Engineer: The target is a DUF1801 domain-containing protein, with this sequence: MAKKETNLTLGISEPEKVNEFMKNLKHPMKDSVEYIRSVILSTDKQIGEGIYWNAPTFYFTGKMKPFDPKEYKRYIVGFVFNKQDCIRMVFLQGASVTNRSEILEGDFKDGRKLAVFNSLEDVKAKEADLKKIIKELIKQME

The starting minibinder is: MEEELEEIFNAKSFEFFKRVDKLLKKLFGKLSDEELENLIDNFFAARLYADSPEEYIEAVKEYIKEDLQ

This is the structural model for those sequences.
Amino acid sequence: MAKKETNLTLGISEPEKVNEFMKNLKHPMKDSVEYIRSVILSTDKQIGEGIYWNAPTFYFTGKMKPFDPKEYKRYIVGFVFNKQDCIRMVFLQGASVTNRSEILEGDFKDGRKLAVFNSLEDVKAKEADLKKIIKELIKQME
Amino acid sequence: MEEELEEIFNAKSFEFFKRVDKLLKKLFGKLSDEELENLIDNFFAARLYADSPEEYIEAVKEYIKEDLQ
């Protein structure tokens, strides 16, 4: 189990899988999902994407020291499509973020944080903070 | 079991996978490696979607009931 490596743990991007997922996505805010995807990918050239845990997931593709695959040290952020009236994203390491954490919410003991987007306008209002959070996480991985 | 599931919901990092692995081997005994891996992934996915220990417990109990049959 812990020995099986995925492209997420290897740092290999899978854009074709995300493209296929997006073609089939039935969420009312699909346009916001596409916009967020492009914002995340444009934040750093060393961000990859794939489908993990039933949603687009974004991870660091740069060089890292070896780690146990179950630590998911490359993981940056992933979508969670459990609401039809908003877009929710999970930052597994969100509690480690100190800069621009105002858009991060939730009191989870496992260290994760959520970002919630209620409209495309809300995404655009939070775009700069989203990028700064991602840049901080990437600096922790380098 | 519900105490164990709450501990799993709150567990950080690698401890989550250790606890889930232990629980599933206790409950099912002889799952193949692939079956175990898939069920562990479902437990992790359920945690990403759950806002509380109560929601988590409800979601994963369905997986447990299905596989006990």
């Amino acid at each position: 189990m812990a020995k099986k490596e995925t492209n997420l743990t290897l740092g290999i991007s899978e854009p074709e899988k995300v493209n296929e997922f997006m073609k089939n996505l039935k969420h009312p805010m699909k346009d916001s999902v596409e916009y967020i995807r492009s914002v995340i990918l444009s934040t750093d050239k060393q961000i990859g994407e794939g489908i993990y845990w039933n949603a687009p997931t974004f991870y660091f593709t740069g060089k890292m020291k070896p780690f146990d695959p179950k630590e998911y040290k490359r993981y940056i952020v992933g979508f969670v499509f459990n609401k039809q009236d908003c877009i929710r994203m999970v930052f597994l390491q969100g509690a480690s973020v100190t800069n621009r954490s105002e858009i991060l919410e939730g009191d989870f003991k496992d260290g994760r944080k959520l970002a919630v987007f209620n409209s495309l306008e809300d995404v655009k209002a939070k775009e700069a903070d989203l990028k700064k959070i991602i840049k901080e996480l990437i600096k922790q991985m380098e | 079991m519900e105490e164990e599931l709450e501990e799993i919901f709150n567990a950080k990092s690698f401890e989550f996978f250790k606890r889930v692995d232990k629980l599933l081997k206790k409950l099912f005994g002889k799952l193949s490696d692939e079956e175990l891996e898939n069920l562990i992934d479902n437990f992790f996915a359920a945690r990403l979607y759950a806002d509380s220990p109560e929601e988590y417990i409800e979601a994963v109990k369905e997986y447990i009931k299905e596989d006990l049959q």

All structures and binding outcomes here are computed rather than measured.

Is K12R in the binder likely to strengthen binding?

Analyst: No, it is predicted to be neutral, so the starting sequence remains the working design. Lysine and arginine both rest against target D110 from this loop position, and both carry a positive charge. Binder Y49 gains a contact with target F81, to no evident benefit.

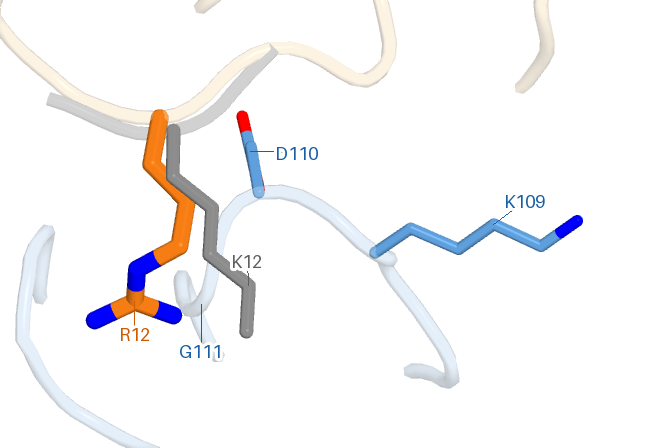
K12R beside target K109, D110 and G111, with the old side chain in gray, the new one in orange and target residues in blue. Here and below, any dashes link polar atoms that lie close in one sampled model; only those that persist from model to model count as bonds in the text.

Engineer: Does D41A reduce the binder's affinity?

Analyst: Yes, predicted affinity decreases, so D41 stays. Both side chains only graze target W53 from helix 3, but binder E37 loses its contact with target K4, and binder F44 loses target Y72. The cost may therefore come indirectly, through the way this helix sits.

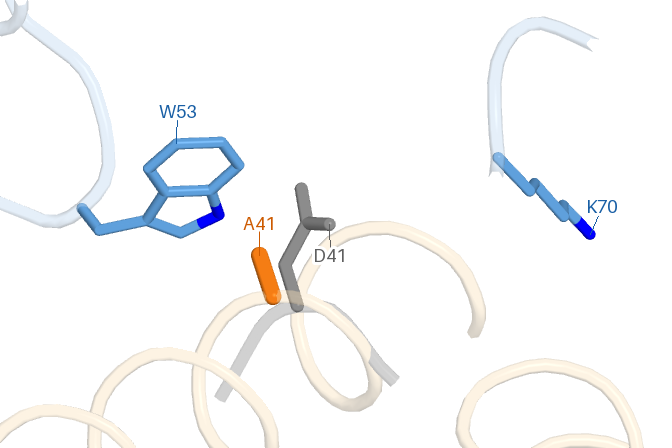
D41A with target W53 and K70.

Engineer: After K12I and I40K together, does the binder bind more or less avidly?

Analyst: Far less avidly, by prediction, and neither edit is kept. Beforehand, binder K12 lies against target D110, while I40 in binder helix 3 has no stable partner on the target. The variant cannot be placed reliably, so there are no new contacts to read. Losing a positive charge near the aspartate could hurt, as could putting one at a hydrophobic position, but this round cannot separate them.

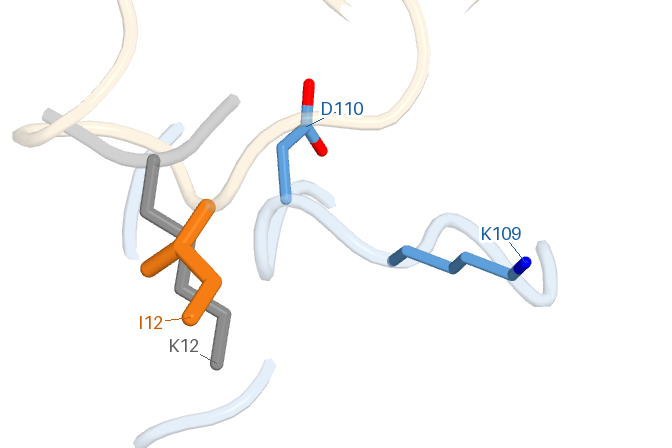
K12I with target K109 and D110.

Engineer: Does D41L tend to improve or spoil binding?

Analyst: It tends to spoil it in the predictions, and we keep D41. Leucine brushes target K3, W53 and Y72, yet binder E37 and F44 lose the same contacts as with alanine. Since a small and a larger nonpolar residue both do worse, aspartate's polarity or charge probably matters here.

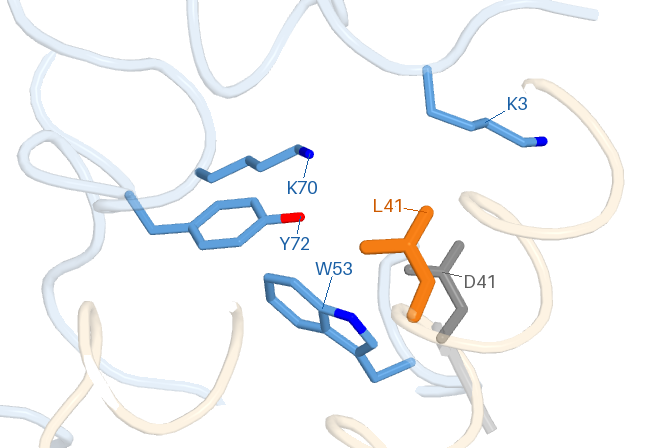
D41L with target K3, W53, K70 and Y72.

Engineer: What does R47Y do to affinity?

Analyst: It lowers the computed affinity, so R47 stays in helix 3. Arginine forms a salt bridge with target D110. Tyrosine offers a hydrogen bond instead, keeps the backbone hydrogen bond to target R112 and adds packing there.

Elsewhere, binder F9 gains a backbone hydrogen bond to target R112 as binder A50 loses one. Binder L48 reaches target V90, but binder F44 and A45 part from target Y72 and W53, respectively. The gains apparently fail to repay the lost charge pair and packing.

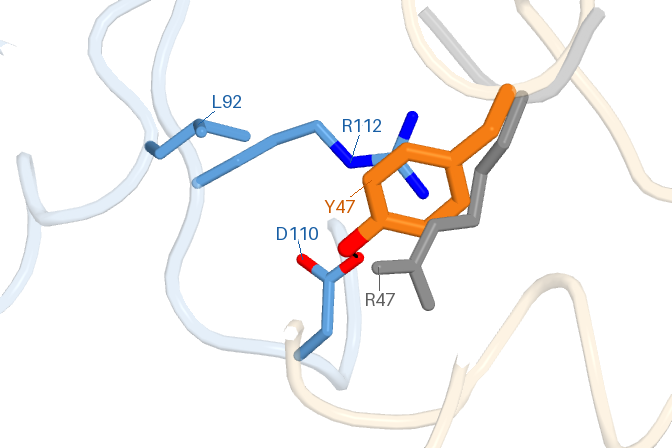
R47Y with target L92, D110 and R112.

Engineer: Is Y49W neutral as far as binding goes?

Analyst: No, it is predicted to be detrimental, and it is dropped. At the end of helix 3, tyrosine lies against target V80 and N82, with a backbone hydrogen bond to the latter. Tryptophan retains only the packing on target N82, and binder E37 leaves target K4. The larger ring seems a poor fit.

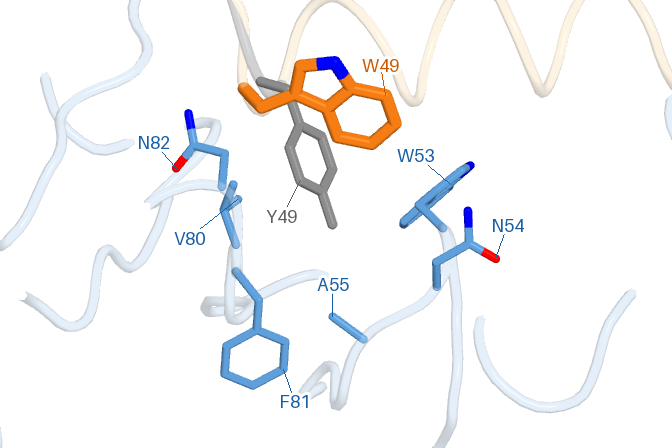
Y49W with target W53, N54, V80 and N82.

Engineer: Is D67N likely to strengthen binding?

Analyst: Yes, stronger binding is predicted, and D67N joins the working design. Neither residue has a lasting target contact from helix 4, and the only interface change is that binder E37 leaves target K4. The contacts don't explain the gain, though they suggest that this particular loss was not the main trouble in earlier rounds.

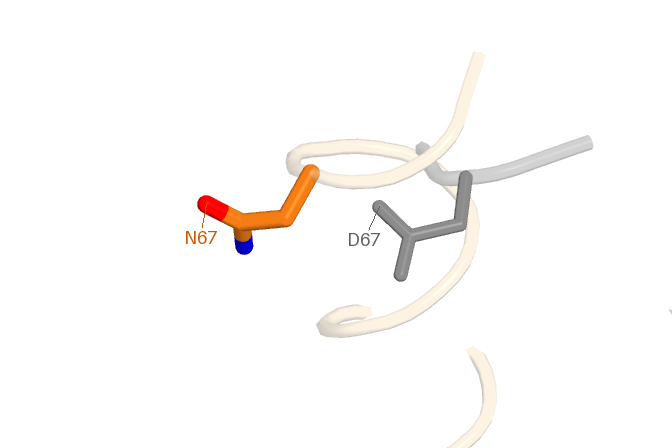
D67N, with the old binder laid onto the new pose and no target residue close enough to draw.

Engineer: Does E54K reduce affinity?

Analyst: No, modelled affinity seems steady, and the working design keeps E54. Neither side chain engages the target consistently from helix 4, which may be why reversing the charge is tolerated.

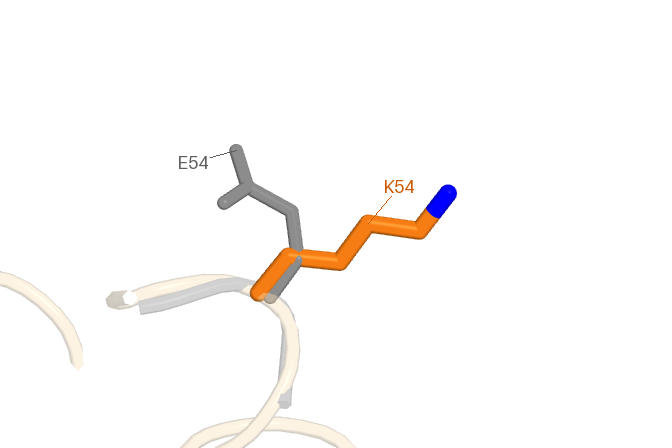
E54K, with no target residue near enough to show.

Engineer: After F17H and A45E, does the binder hold on more or less avidly?

Analyst: More avidly, the prediction suggests, and both edits carry forward. In helix 2, phenylalanine touches target K70 and Y72, whereas histidine keeps only the lysine. In helix 3, glutamate preserves alanine's packing against target W53 and adds a hydrogen bond to target N54. Binder E37 also gains a salt bridge with target K3. The new polar contacts plausibly help, but neither edit can take the credit alone.

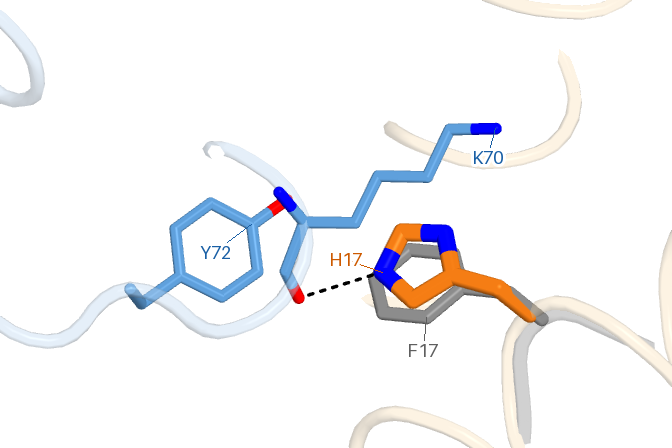
F17H with target K70 and Y72.

Engineer: Would E37D improve or spoil binding?

Analyst: It is predicted to do neither, so E37 stays. Aspartate is shorter, but from this helix 3 position it preserves both the packing and the salt bridge with target K3.

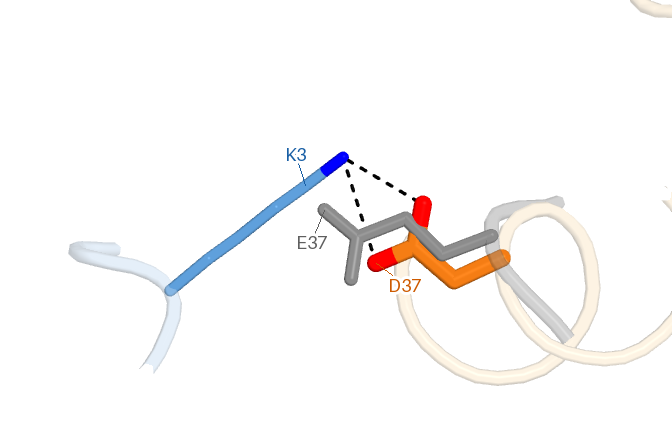
E37D with target K3.

Engineer: What does D51M do to affinity?

Analyst: It lowers predicted affinity sharply, and D51 is retained. From the loop after helix 3, aspartate forms a salt bridge with target R88. Uncharged methionine cannot do that, and the variant has no dependable bound arrangement. I infer that this charge pair helps anchor the binder.

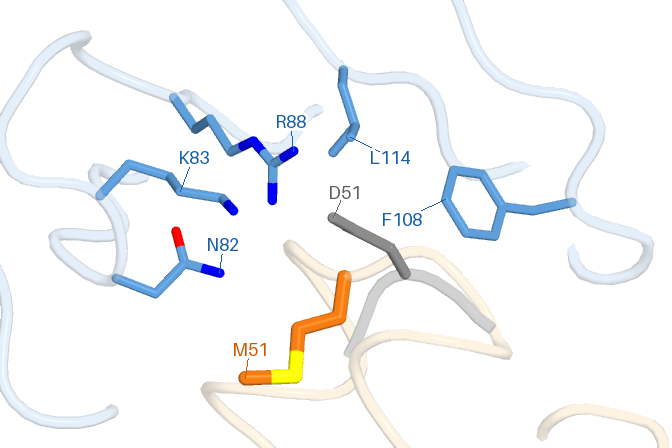
D51M with target N82, K83, R88, F108 and L114.

Engineer: Are E37Y and F44I together a neutral change?

Analyst: No, the pair is computed to be detrimental, and both helix 3 edits are discarded. Tyrosine trades glutamate's salt bridge with target K3 for packing against target K4. Binder F44 spans target W53, Y72 and L92, while isoleucine misses the leucine, although binder L48 picks up target V90 and L92. A smaller, branched side chain may cover this hydrophobic patch less well, but the two effects are not isolated.

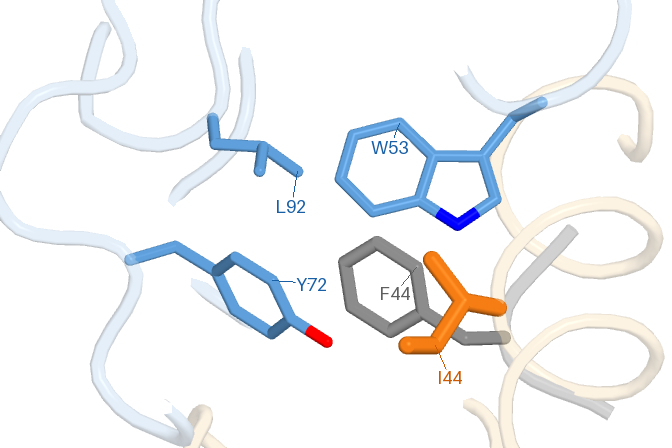
F44I with target W53, Y72 and L92.

Engineer: Is S13P likely to strengthen binding?

Analyst: No, it is expected to be neutral, and S13 remains. Serine skims target K70 and E71, and proline adds only glancing contact with target Y72 and D110. Proline is often tolerated at the start of a helix, which may apply here in helix 2.

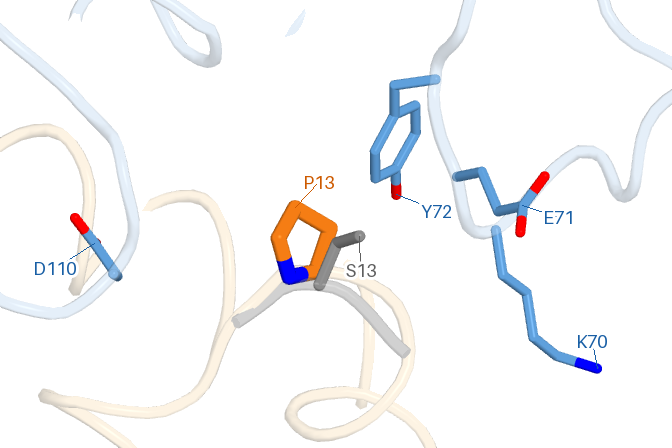
S13P with target K70, E71, Y72 and D110.

Engineer: Does Y49Q reduce affinity?

Analyst: No, predicted affinity increases, and Y49Q enters the working design. Glutamine gives up a hydrogen bond that tyrosine now makes to the backbone of target W53. It keeps the packing against target V80 and N82 and the backbone hydrogen bond to the latter. Meanwhile, binder F14 and target K70 form a hydrogen bond between their backbones, and binder E45 settles against target N54. Given tryptophan's poorer result, a slimmer, flexible side chain may let the binder seat better.

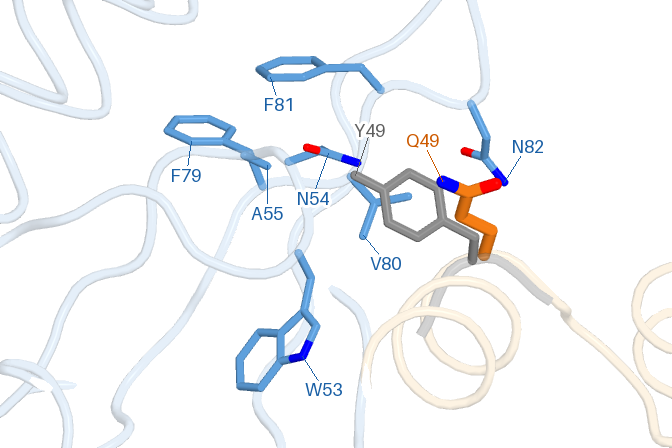
Y49Q with target W53, N54, V80 and N82.

Engineer: After L36V, is binding more or less avid?

Analyst: Apparently neither; modelled binding looks unchanged, so L36 stays. Neither residue makes a sustained target contact from helix 3, and the swap preserves the position's hydrophobic character.

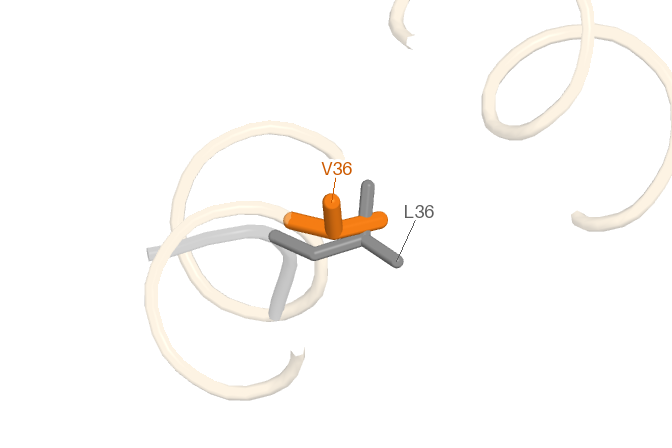
L36V, with no target residue close enough to draw.

Engineer: Does E37Q tend to improve or spoil binding?

Analyst: It seems to do neither in the predictions, and E37 is kept. Glutamine loses the salt bridge with target K3 and finds no stable replacement. That bridge therefore looks dispensable, a reminder that salt bridges can differ greatly in value.

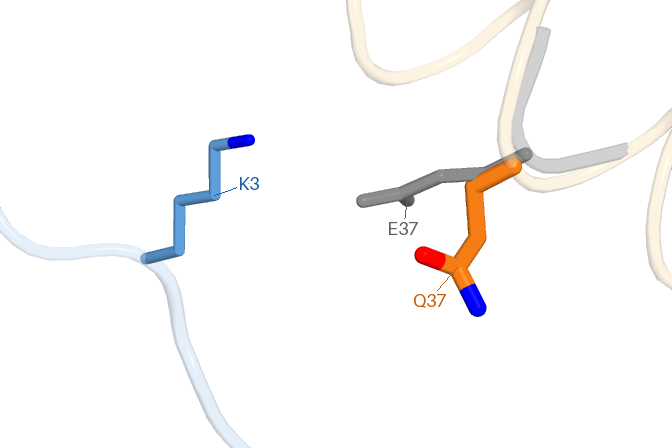
E37Q with target K3.

Engineer: Which design comes out best overall?

Analyst: The one carrying F17H, A45E, Y49Q and D67N. It is predicted to bind far better than the start, with a confidently modelled interface. Its sequence is: MEEELEEIFNAKSFEFHKRVDKLLKKLFGKLSDEELENLIDNFFEARLQADSPEEYIEAVKEYIKENLQ

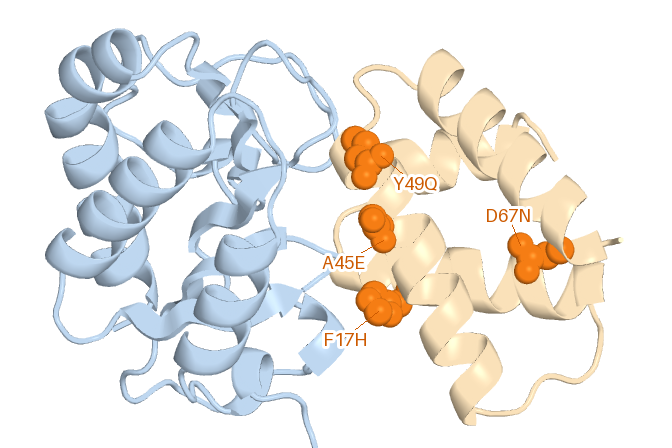
The whole final complex, with the target in pale blue, the binder in pale orange and side chains that differ from the start as orange spheres.

Engineer: What does this target want from a binder?

Analyst: The predictions favor hydrophobic packing from helix 3, flanked by matched charges. Binder F44 covers target W53, Y72 and L92, and binder L48 adds contact with that tryptophan. An acidic residue at binder position 51 pairs with target R88, and arginine at binder position 47 pairs with target D110.

Around these, polar side chains are favored. Binder D41 hydrogen-bonds to target W53 in the final model, and binder Q49 fits against target V80 and N82. Binder H17 and E45, supported only as a pair, end up hydrogen-bonded to target Y72 and N54, respectively. Binder N67 is favored for reasons the contacts don't reveal. Binder F9 rests on target F108 and R112, and binder F14 on target D68, K70 and E71, though no edit tests either.

The predictions argue against nonpolar replacements for binder D41 or D51, tyrosine at binder position 47, tryptophan at 49, and the pairs K12I with I40K and E37Y with F44I. Binder positions 13, 36, 37 and 54 tolerate the single edits tried, with no expected gain in affinity.